# Shaping a nanobody against a Parcubacteria protein

The target is a pyridoxamine 5'-phosphate oxidase N-terminal domain-containing protein from the Parcubacteria group, and the binder is a nanobody of 125 residues.

Target sequence: MNNKSKEEALDFLMSQKGGVISTVSNNQPHSAYVFYDADEDFSVYFGTVIESNKHSNIQENNKVAFVVQTVNPPKTIQIRGEAFEVKDTEVLKNALANYVDIAKDQIKNSAPVTKIDAHGNLILYKIKPNWIKWSDFSGSGEGLVGTILLGDSR

Starting nanobody: EVQLVESGGGLVQPGGSLRLSCAASGFKISHYAIAWFRQAPGKEREGVSGINQQYGNIYYADSVKGRFTISSDNAKNTVYLQMNSLRPEDTAVYYCARGRFKFWGIVDESNYKYWGKGTLVTVSS

Co-folded model of the target and the binder:
């Protein structure tokens, strides 16, 4: 994938609020909508609770898939990678504060995402991508489908 | 290349107003947390105000709340800080910064990766 397509893919990833994570346990898939944050290397961050299927599945098998898509315009980014628990205390503190704010807003005007309380049930995961597929059918992107193969950066 | 360029600083009397601008290039301001920090001589840099457009979060430090207003113009890729009722203790170099993340860490300095060179605001009679 050329640099223009990579910039477009990153711009899309940074423009959206939520996406779908897929996890596996005992050959059984599970999918859930999560609010996420992202980094310039296409790493994806999401929070979950210790009791969630997402958390228990990742403890067993940390291979995950992540998808963000829109219909108008028709754009999709697909990410495969490995999920690792984030241990950085500054990142965790900031994520907790933001998730508390998100939970308050969701009660008022909400979308169905994981509820997190302030008493340490938050687990923050980082998805380190090893494969990315960018699809843009908006017409301006010439209907192109680009695939980014990333070497294992870790 | 990610760049942030502050402007609008200057000398103003107590009670006056200034509007600071942060012109950004190399990214869309609507996709990242953007914040203003300030550093007075001999003091640690502190968060002043921040904005995350995707979630609609706006932050103000208690010392400036009600006097300062952060805003954005996505067409110009510029964030503004309107500073009213200025006080001598507002004297500082004001920095604009872009967060590492889309919406997390709005005022935590450690989460800000890209910084402007700053613009000096002096409030004195």
């Amino acid at each position: 994938m050329n640099n223009k397509s990579k910039e477009e893919a990153l711009d899309f990833l940074m423009s959206q609020k939520g996406g779908v994570i897929s996890t596996v346990s005992n050959n059984q898939p599970h999918s859930a909508y999560v609010f996420y944050d992202a980094d310039e290397d296409f790493s994806v961050y999401f929070g979950t609770v210790i009791e969630s299927n997402k958390h228990s599945n990742i403890q067993e098998n940390n291979k995950v898939a992540f998808v963000v898509q829109t219909v108008n315009p028709p754009k999709t980014i697909q990410i495969r990678g490995e999920a690792f628990e984030v241990k950085d205390t500054e990142v965790l503190k900031n994520a907790l504060a933001n998730y508390v704010d998100i939970a308050k807003d969701q009660i008022k005007n909400s979308a169905p995402v994981t509820k997190i309380d302030a008493h340490g049930n938050l687990i923050l995961y980082k998805i380190k991508p090893n494969w990315i597929k960018w699809s843009d059918f908006s017409g301006s992107g010439e209907g192109l489908v680009g695939t980014i193969l990333l070497g294992d950066s870790r | 290349e990610v760049q942030l360029v502050e402007s609008g600083g200057g000398l103003v009397q107590p009670g006056g107003s200034l509007r600071l601008s942060c012109a950004a290039s190399g990214f869309k301001i609507s996709h990242y947390a953007i914040a203003w920090f300030r550093q007075a001589p001999g003091k640690e840099r502190e968060g002043v105000s921040g904005i995350n457009q995707q979630y609609g979060n706006i932050y103000y430090a208690d010392s400036v709340k009600g006097r300062f207003t952060i805003s954005s113009d996505n067409a110009k890729n510029t964030v503004y800080l309107q500073m009213n009722s200025l006080r001598p203790e507002d004297t500082a170099v004001y920095y604009c910064a872009r967060g590492r993340f889309k919406f997390w860490g709005i005022v935590d300095e450690s989460n800000y990766k890209y910084w402007g060179k700053g613009t000096l605001v002096t409030v004195s009679s």

The site spans an early helix bearing D11, M14 and S15, a central strand running from D37 to D39, nearby Y36, E40 and Y45, and a later helix that includes A95 and I102. The nanobody meets it with its three binding loops, CDR1, CDR2 and CDR3. Numbering is sequential along each chain and follows no antibody scheme.

Every structure and outcome here is computed, with nothing measured at the bench. Each step alters the working design, the best one so far, and is judged against it.

## The CDR3 tip and the central strand

Would a W104M variant outcompete the starting nanobody? Plausibly yes: it is predicted to bind better. The CDR3 tryptophan rests against the target's Y45 and A95, whereas methionine only grazes N98. The gains come nearby, where the binder's F103 reaches the target's N98 and its I106 backbone hydrogen-bonds to N94. A slimmer side chain may let the loop settle against the later helix. W104M enters the working design.

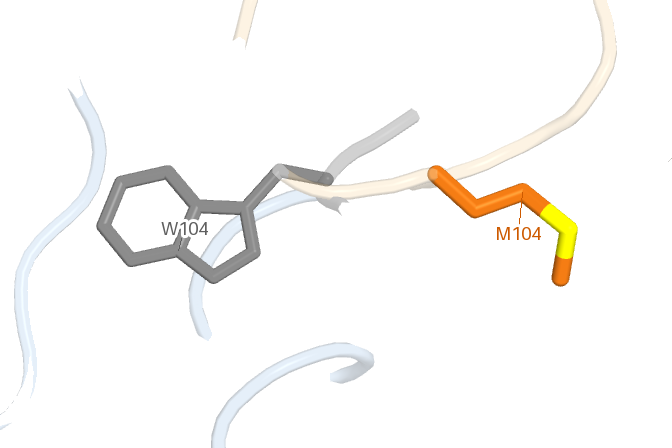
W104M, with the old binder laid onto the new pose and no target residue close enough to draw; in close-ups the old side chain is gray, the new one orange and the target blue. Dashes in these pictures mark polar contacts in a single prediction; the text counts only contacts that most of the models share.

What happens to predicted affinity with F101Y and K102R together? It falls. Tyrosine keeps the phenylalanine's packing on the target's D37 and Y45 but loses D39. Arginine adds a salt bridge to D37, yet the backbone pairing with A38 goes, as does the salt bridge from the binder's R100 to D39. The pair seems to loosen the fit along the strand, and both are dropped.

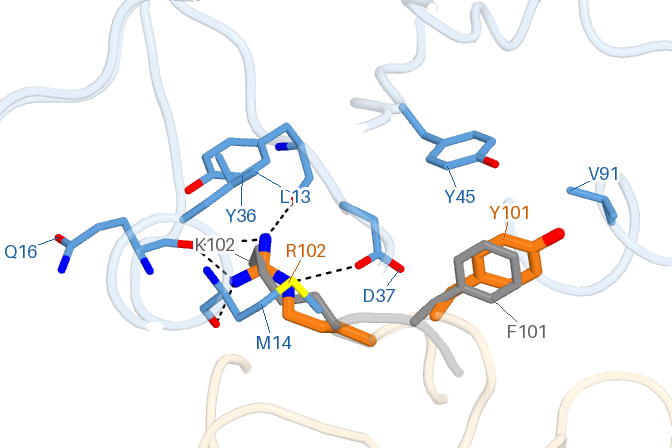
F101Y and K102R, with target residues including M14, Y36, D37 and Y45.

Does a version with F103H and M104K bind better than the working design? No, predicted binding declines sharply, and the variant cannot be placed reliably on the target. F103 normally lies against the target's Y36, D37, N98 and I102. Both changes swap a hydrophobic side chain for a polar one, which may be costly here, though their effects cannot be separated.

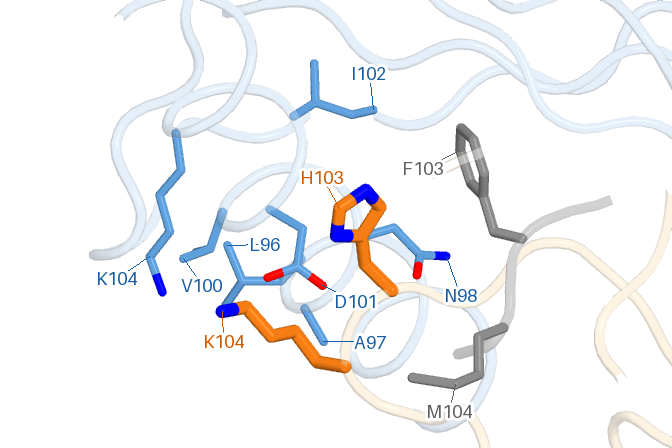
F103H and M104K laid onto the earlier design's pose, near target residues including A97, N98, D101 and I102.

## The edges of the site and the later helix

Will H31N let the binder engage the target more strongly? No, the prediction is weaker binding. This CDR1 histidine hydrogen-bonds to the target's D11 and touches S15. Asparagine bonds to the backbone of D11 instead and touches both M14 and S15. The acidic side chain may be the more useful partner, but the contacts give no firm explanation. H31 stays.

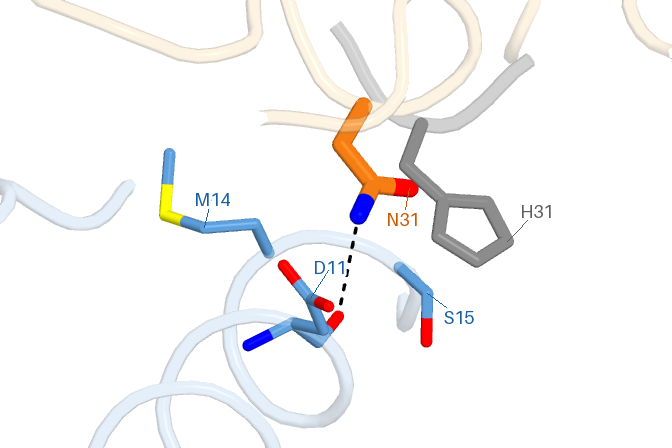
H31N beside the target's D11, M14 and S15.

Would Y114A be worth keeping? No, computed binding drops steeply, and no dependable pose emerges. The tyrosine, at the end of CDR3, both lies against the target's E40 and hydrogen-bonds to it. Alanine has neither the reach nor the hydroxyl, and losing the ring may also leave the loop's base less supported.

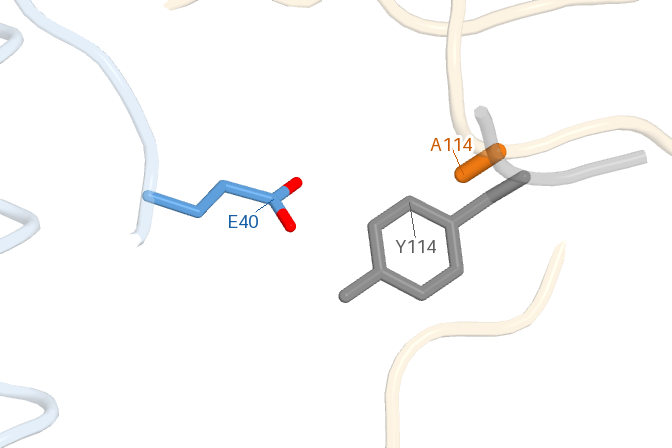
Y114A near the target's E40.

Could a G105S variant outcompete the working design? It is predicted to lose by a wide margin, with its position on the target left uncertain. This CDR3 glycine makes a backbone hydrogen bond to the target's N98. Even a small side chain might crowd that approach or disfavor a bend that glycine adopts easily.

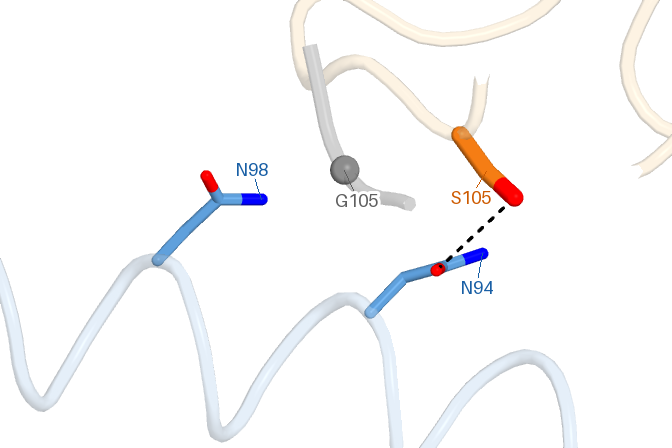
G105S next to the target's N94 and N98.

## CDR1, CDR2 and the CDR3 ring at 103

How does predicted affinity respond to H31N combined with Y55G? It holds steady. Asparagine now bonds to both the side chain and the backbone of the target's D11, while glycine gives up the CDR2 tyrosine's contact with K17. Since H31N alone does worse, removing the tyrosine may compensate, suggesting that its ring is no great asset. The working design is unchanged.

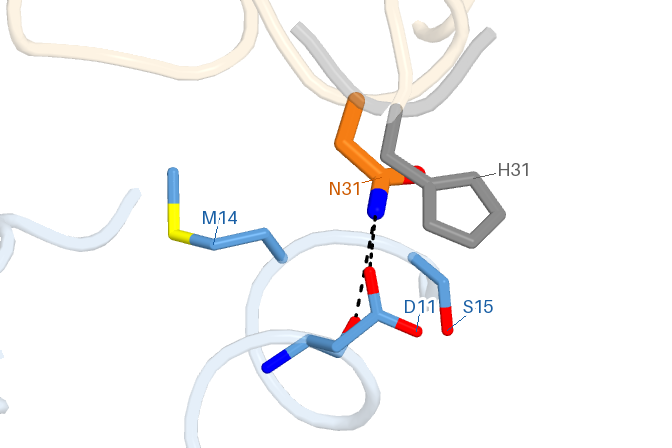
H31N, from the variant that also carries Y55G, with the target's D11, M14 and S15.

Do N57Y and F103Y together improve binding? No, the model has it much weaker and finds no convincing arrangement. N57Y replaces a small CDR2 residue that hydrogen-bonds to the target's D101 with a bulky ring. F103Y brings a hydroxyl into the space among the target's Y36, N98 and I102. Either could disturb the fit.

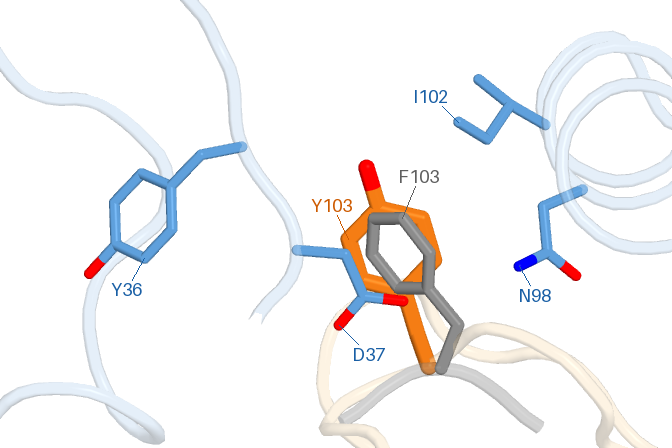
F103Y among the target's Y36, D37, N98 and I102.

Will R98H with F103W give a stronger hold? No, the predicted hold is far weaker, and the pose is too uncertain to read. The binder's R98, at the start of CDR3, forms a salt bridge with the target's E40 that a shorter, mostly neutral histidine is unlikely to preserve. Tryptophan also needs more room than F103. Neither can be singled out as the cause.

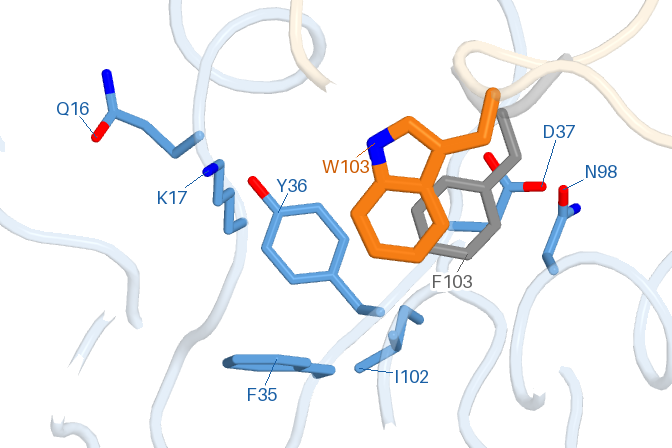
F103W with target residues including F35, Y36, D37, N98 and I102.

## CDR3 along the later helix

Would I106G and N111F be worth adopting together? Yes, predicted binding improves greatly. Glycine gives up the isoleucine's contacts with the target's K93 and N94, apart from a faint brush with N94. Phenylalanine trades the asparagine's hydrogen bond to N94 for packing on V91 and N94.

CDR2 gains too: the binder's Y55 reaches the target's F35 and Y36, and Y59 hydrogen-bonds to N98. Covering a hydrophobic valine while easing the loop's turn could explain the result, but the credit belongs to the pair. Both join the working design.

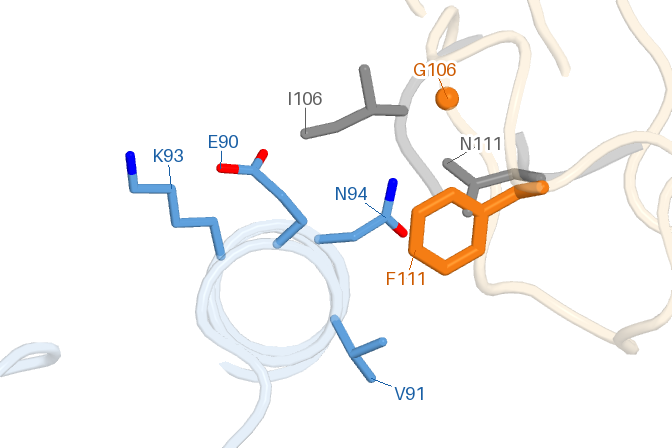
I106G and N111F along the target's E90, V91, K93 and N94.

Would G106R beat this new working design? Plausibly not, as it is predicted to bind less well. Where glycine hardly meets the target, arginine gains a salt bridge to E90 and a backbone hydrogen bond to N94. However, the binder's M104 loses the hold it now has on D37, and Y59 lets go of N98. An exposed salt bridge seems poor payment for those losses, so glycine stays.

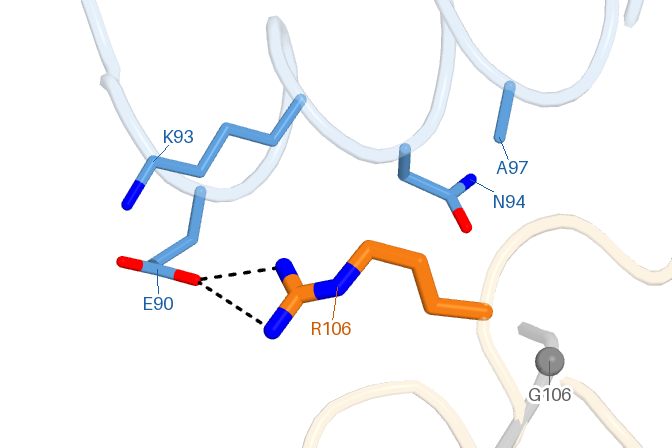
G106R beside the target's E90, K93, N94 and A97.

## Around the target's M14 and D37

What does Y32I do to predicted affinity? It lowers it a great deal. The CDR1 tyrosine rests on the target's M14, while isoleucine finds no lasting contact, and the binder's F103 also comes away from Y36. Aromatic rings pair well with methionine, and a shorter, branched side chain probably cannot span the gap.

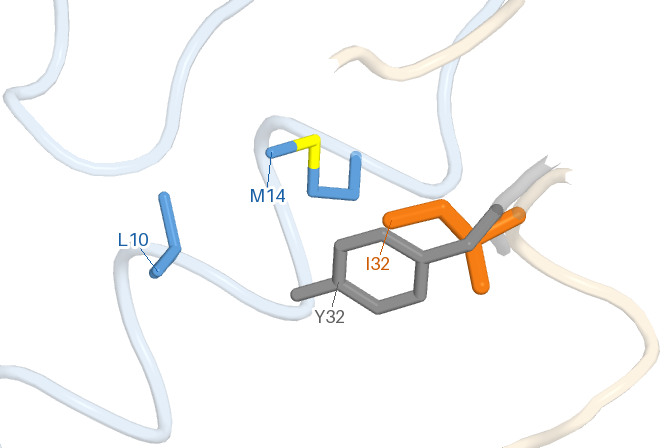
Y32I near the target's L10 and M14.

Is binding improved by F101L? No, it is predicted to be much worse. Leucine touches the same target residues as the phenylalanine, D37, D39 and Y45, so the contacts alone do not explain the drop. A flat ring may simply cover this stretch of strand more closely.

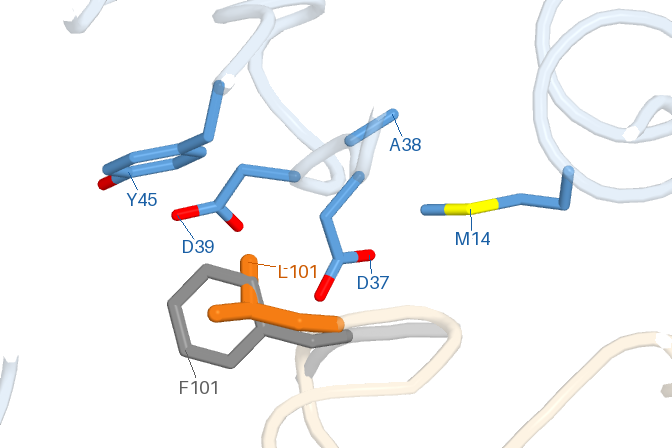
F101L with target residues including D37, D39 and Y45.

Will F103Y with G105T engage the target more strongly? No, far less strongly in the prediction. Tyrosine hydrogen-bonds to the backbone of the target's N98 and touches I102, but gives up the phenylalanine's packing on Y36 and Y99. Threonine retains the glycine's backbone bond, now made to N94. The binder's Y55 also loses bonds to the target's K17 and Y36 and contact with F35. Both positions have featured in earlier losses, so either change may be responsible.

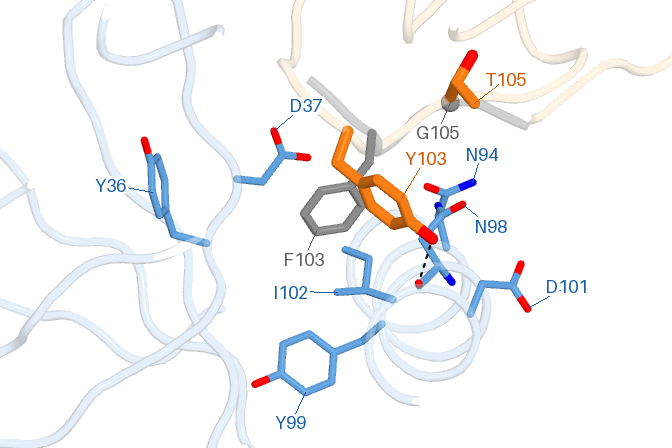
F103Y and G105T with target residues including Y36, D37, N94, N98 and Y99.

Would M104K be worth keeping on its own? No, predicted binding falls heavily. In the working design, methionine sits against the target's D37, Y45 and A95 and makes a backbone hydrogen bond to D37. Lysine leaves all that for a salt bridge with D101 and a backbone bond to N98, and the binder's Y55 again loses contacts. The partly hydrophobic pocket seems to suit a neutral chain, however acidic the wider site is.

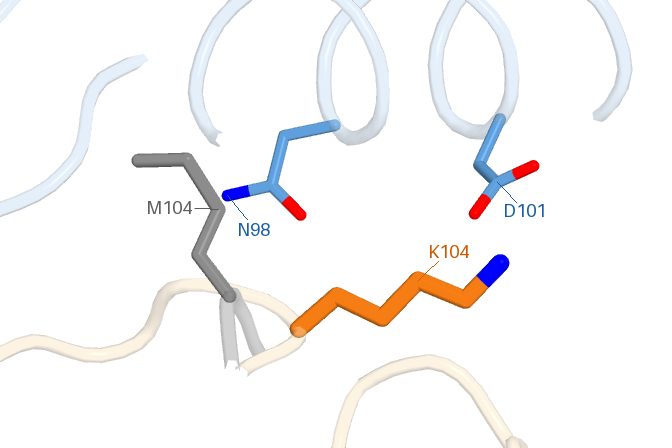
M104K near the target's N98 and D101, with the old binder laid onto the new pose.

## CDR2 and the later helix

Would a variant with Y59L and F111Y outcompete the working design? No, it is expected to fall far behind. Leucine cannot make the CDR2 tyrosine's hydrogen bond to the target's N98 and has no stable contact. Tyrosine at 111 stays on V91 and bonds to the backbone of E90 and V91, but no longer lies against N94. The new polar bonds apparently fail to offset the losses, and neither change is kept.

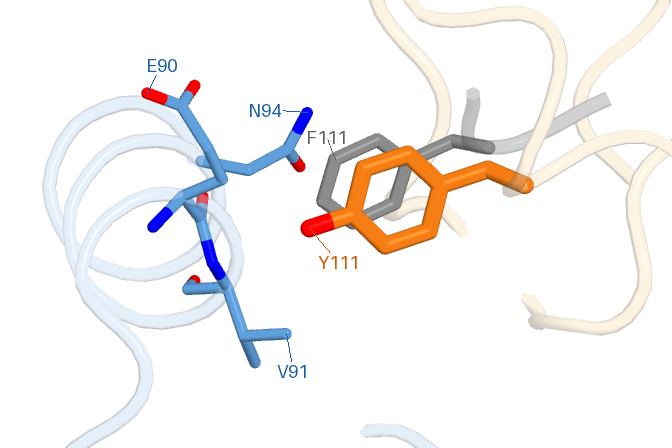
F111Y, from the variant that also carries Y59L, with the target's E90, V91 and N94.

How does Y55L affect predicted affinity? It rises. The tyrosine bonds to the backbone of the target's K17 and Y36 and touches K17, F35 and I102. Leucine keeps I102 and adds N98, while the binder's N57 settles against D101. A smaller hydrophobic side chain may seat CDR2 better on the helix, which fits the earlier sign that this ring is dispensable. Y55L is kept.

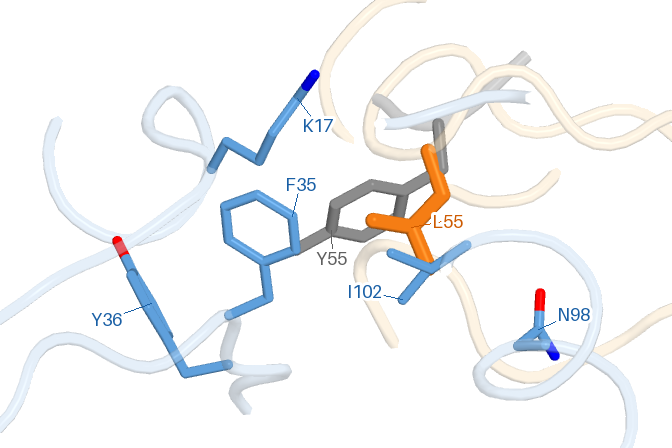
Y55L among the target's K17, F35, Y36, N98 and I102.

## What this target wants from a binder

The best design overall carries Y55L, W104M, I106G and N111F, and is predicted to bind far better than the starting nanobody, with a confidently modelled interface.

Final nanobody: EVQLVESGGGLVQPGGSLRLSCAASGFKISHYAIAWFRQAPGKEREGVSGINQQLGNIYYADSVKGRFTISSDNAKNTVYLQMNSLRPEDTAVYYCARGRFKFMGGVDESFYKYWGKGTLVTVSS

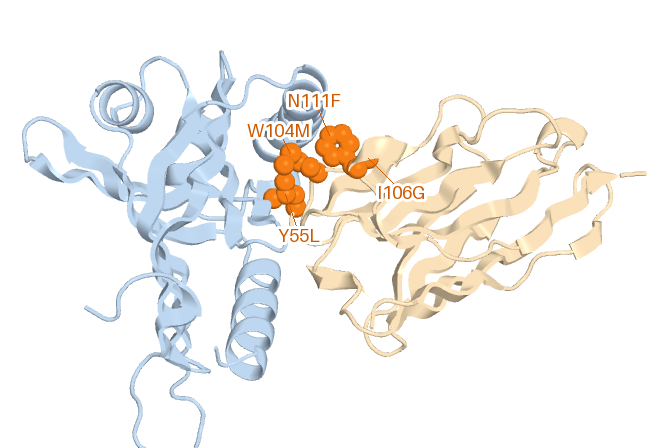
The final complex, with the target in pale blue, the binder in pale orange and the side chains that differ from the start as orange spheres.

The predictions favor a CDR3 that lays F101, K102, F103 and M104 around the target's D37, with backbone hydrogen bonds from 102, 103 and 104. Position 101 prefers phenylalanine to leucine, and 104 prefers methionine to tryptophan or lysine. Every variant that replaces F103 does far worse, although each carries a second change.

Along the target's later helix, they favor glycine at binder position 105, glycine at 106 paired with phenylalanine at 111 to cover V91, and leucine at 55 against I102. The binder's N52, N57 and Y59 supply hydrogen bonds to the target's N98.

At the edges, they favor keeping the binder's Y32 on M14, Y114 at E40 and histidine at 31. The modelled interface also matches acids with bases: the binder's K28 meets D11, R100 meets D39, and R98 and K113 meet E40.

What the predictions discourage is stripping the rings from 32, 101 or 114, giving 105 a side chain, and adding positive charge just because an acid is within reach. Each variant that puts a new salt bridge at 102, 104 or 106 loses other contacts and is predicted to bind less well.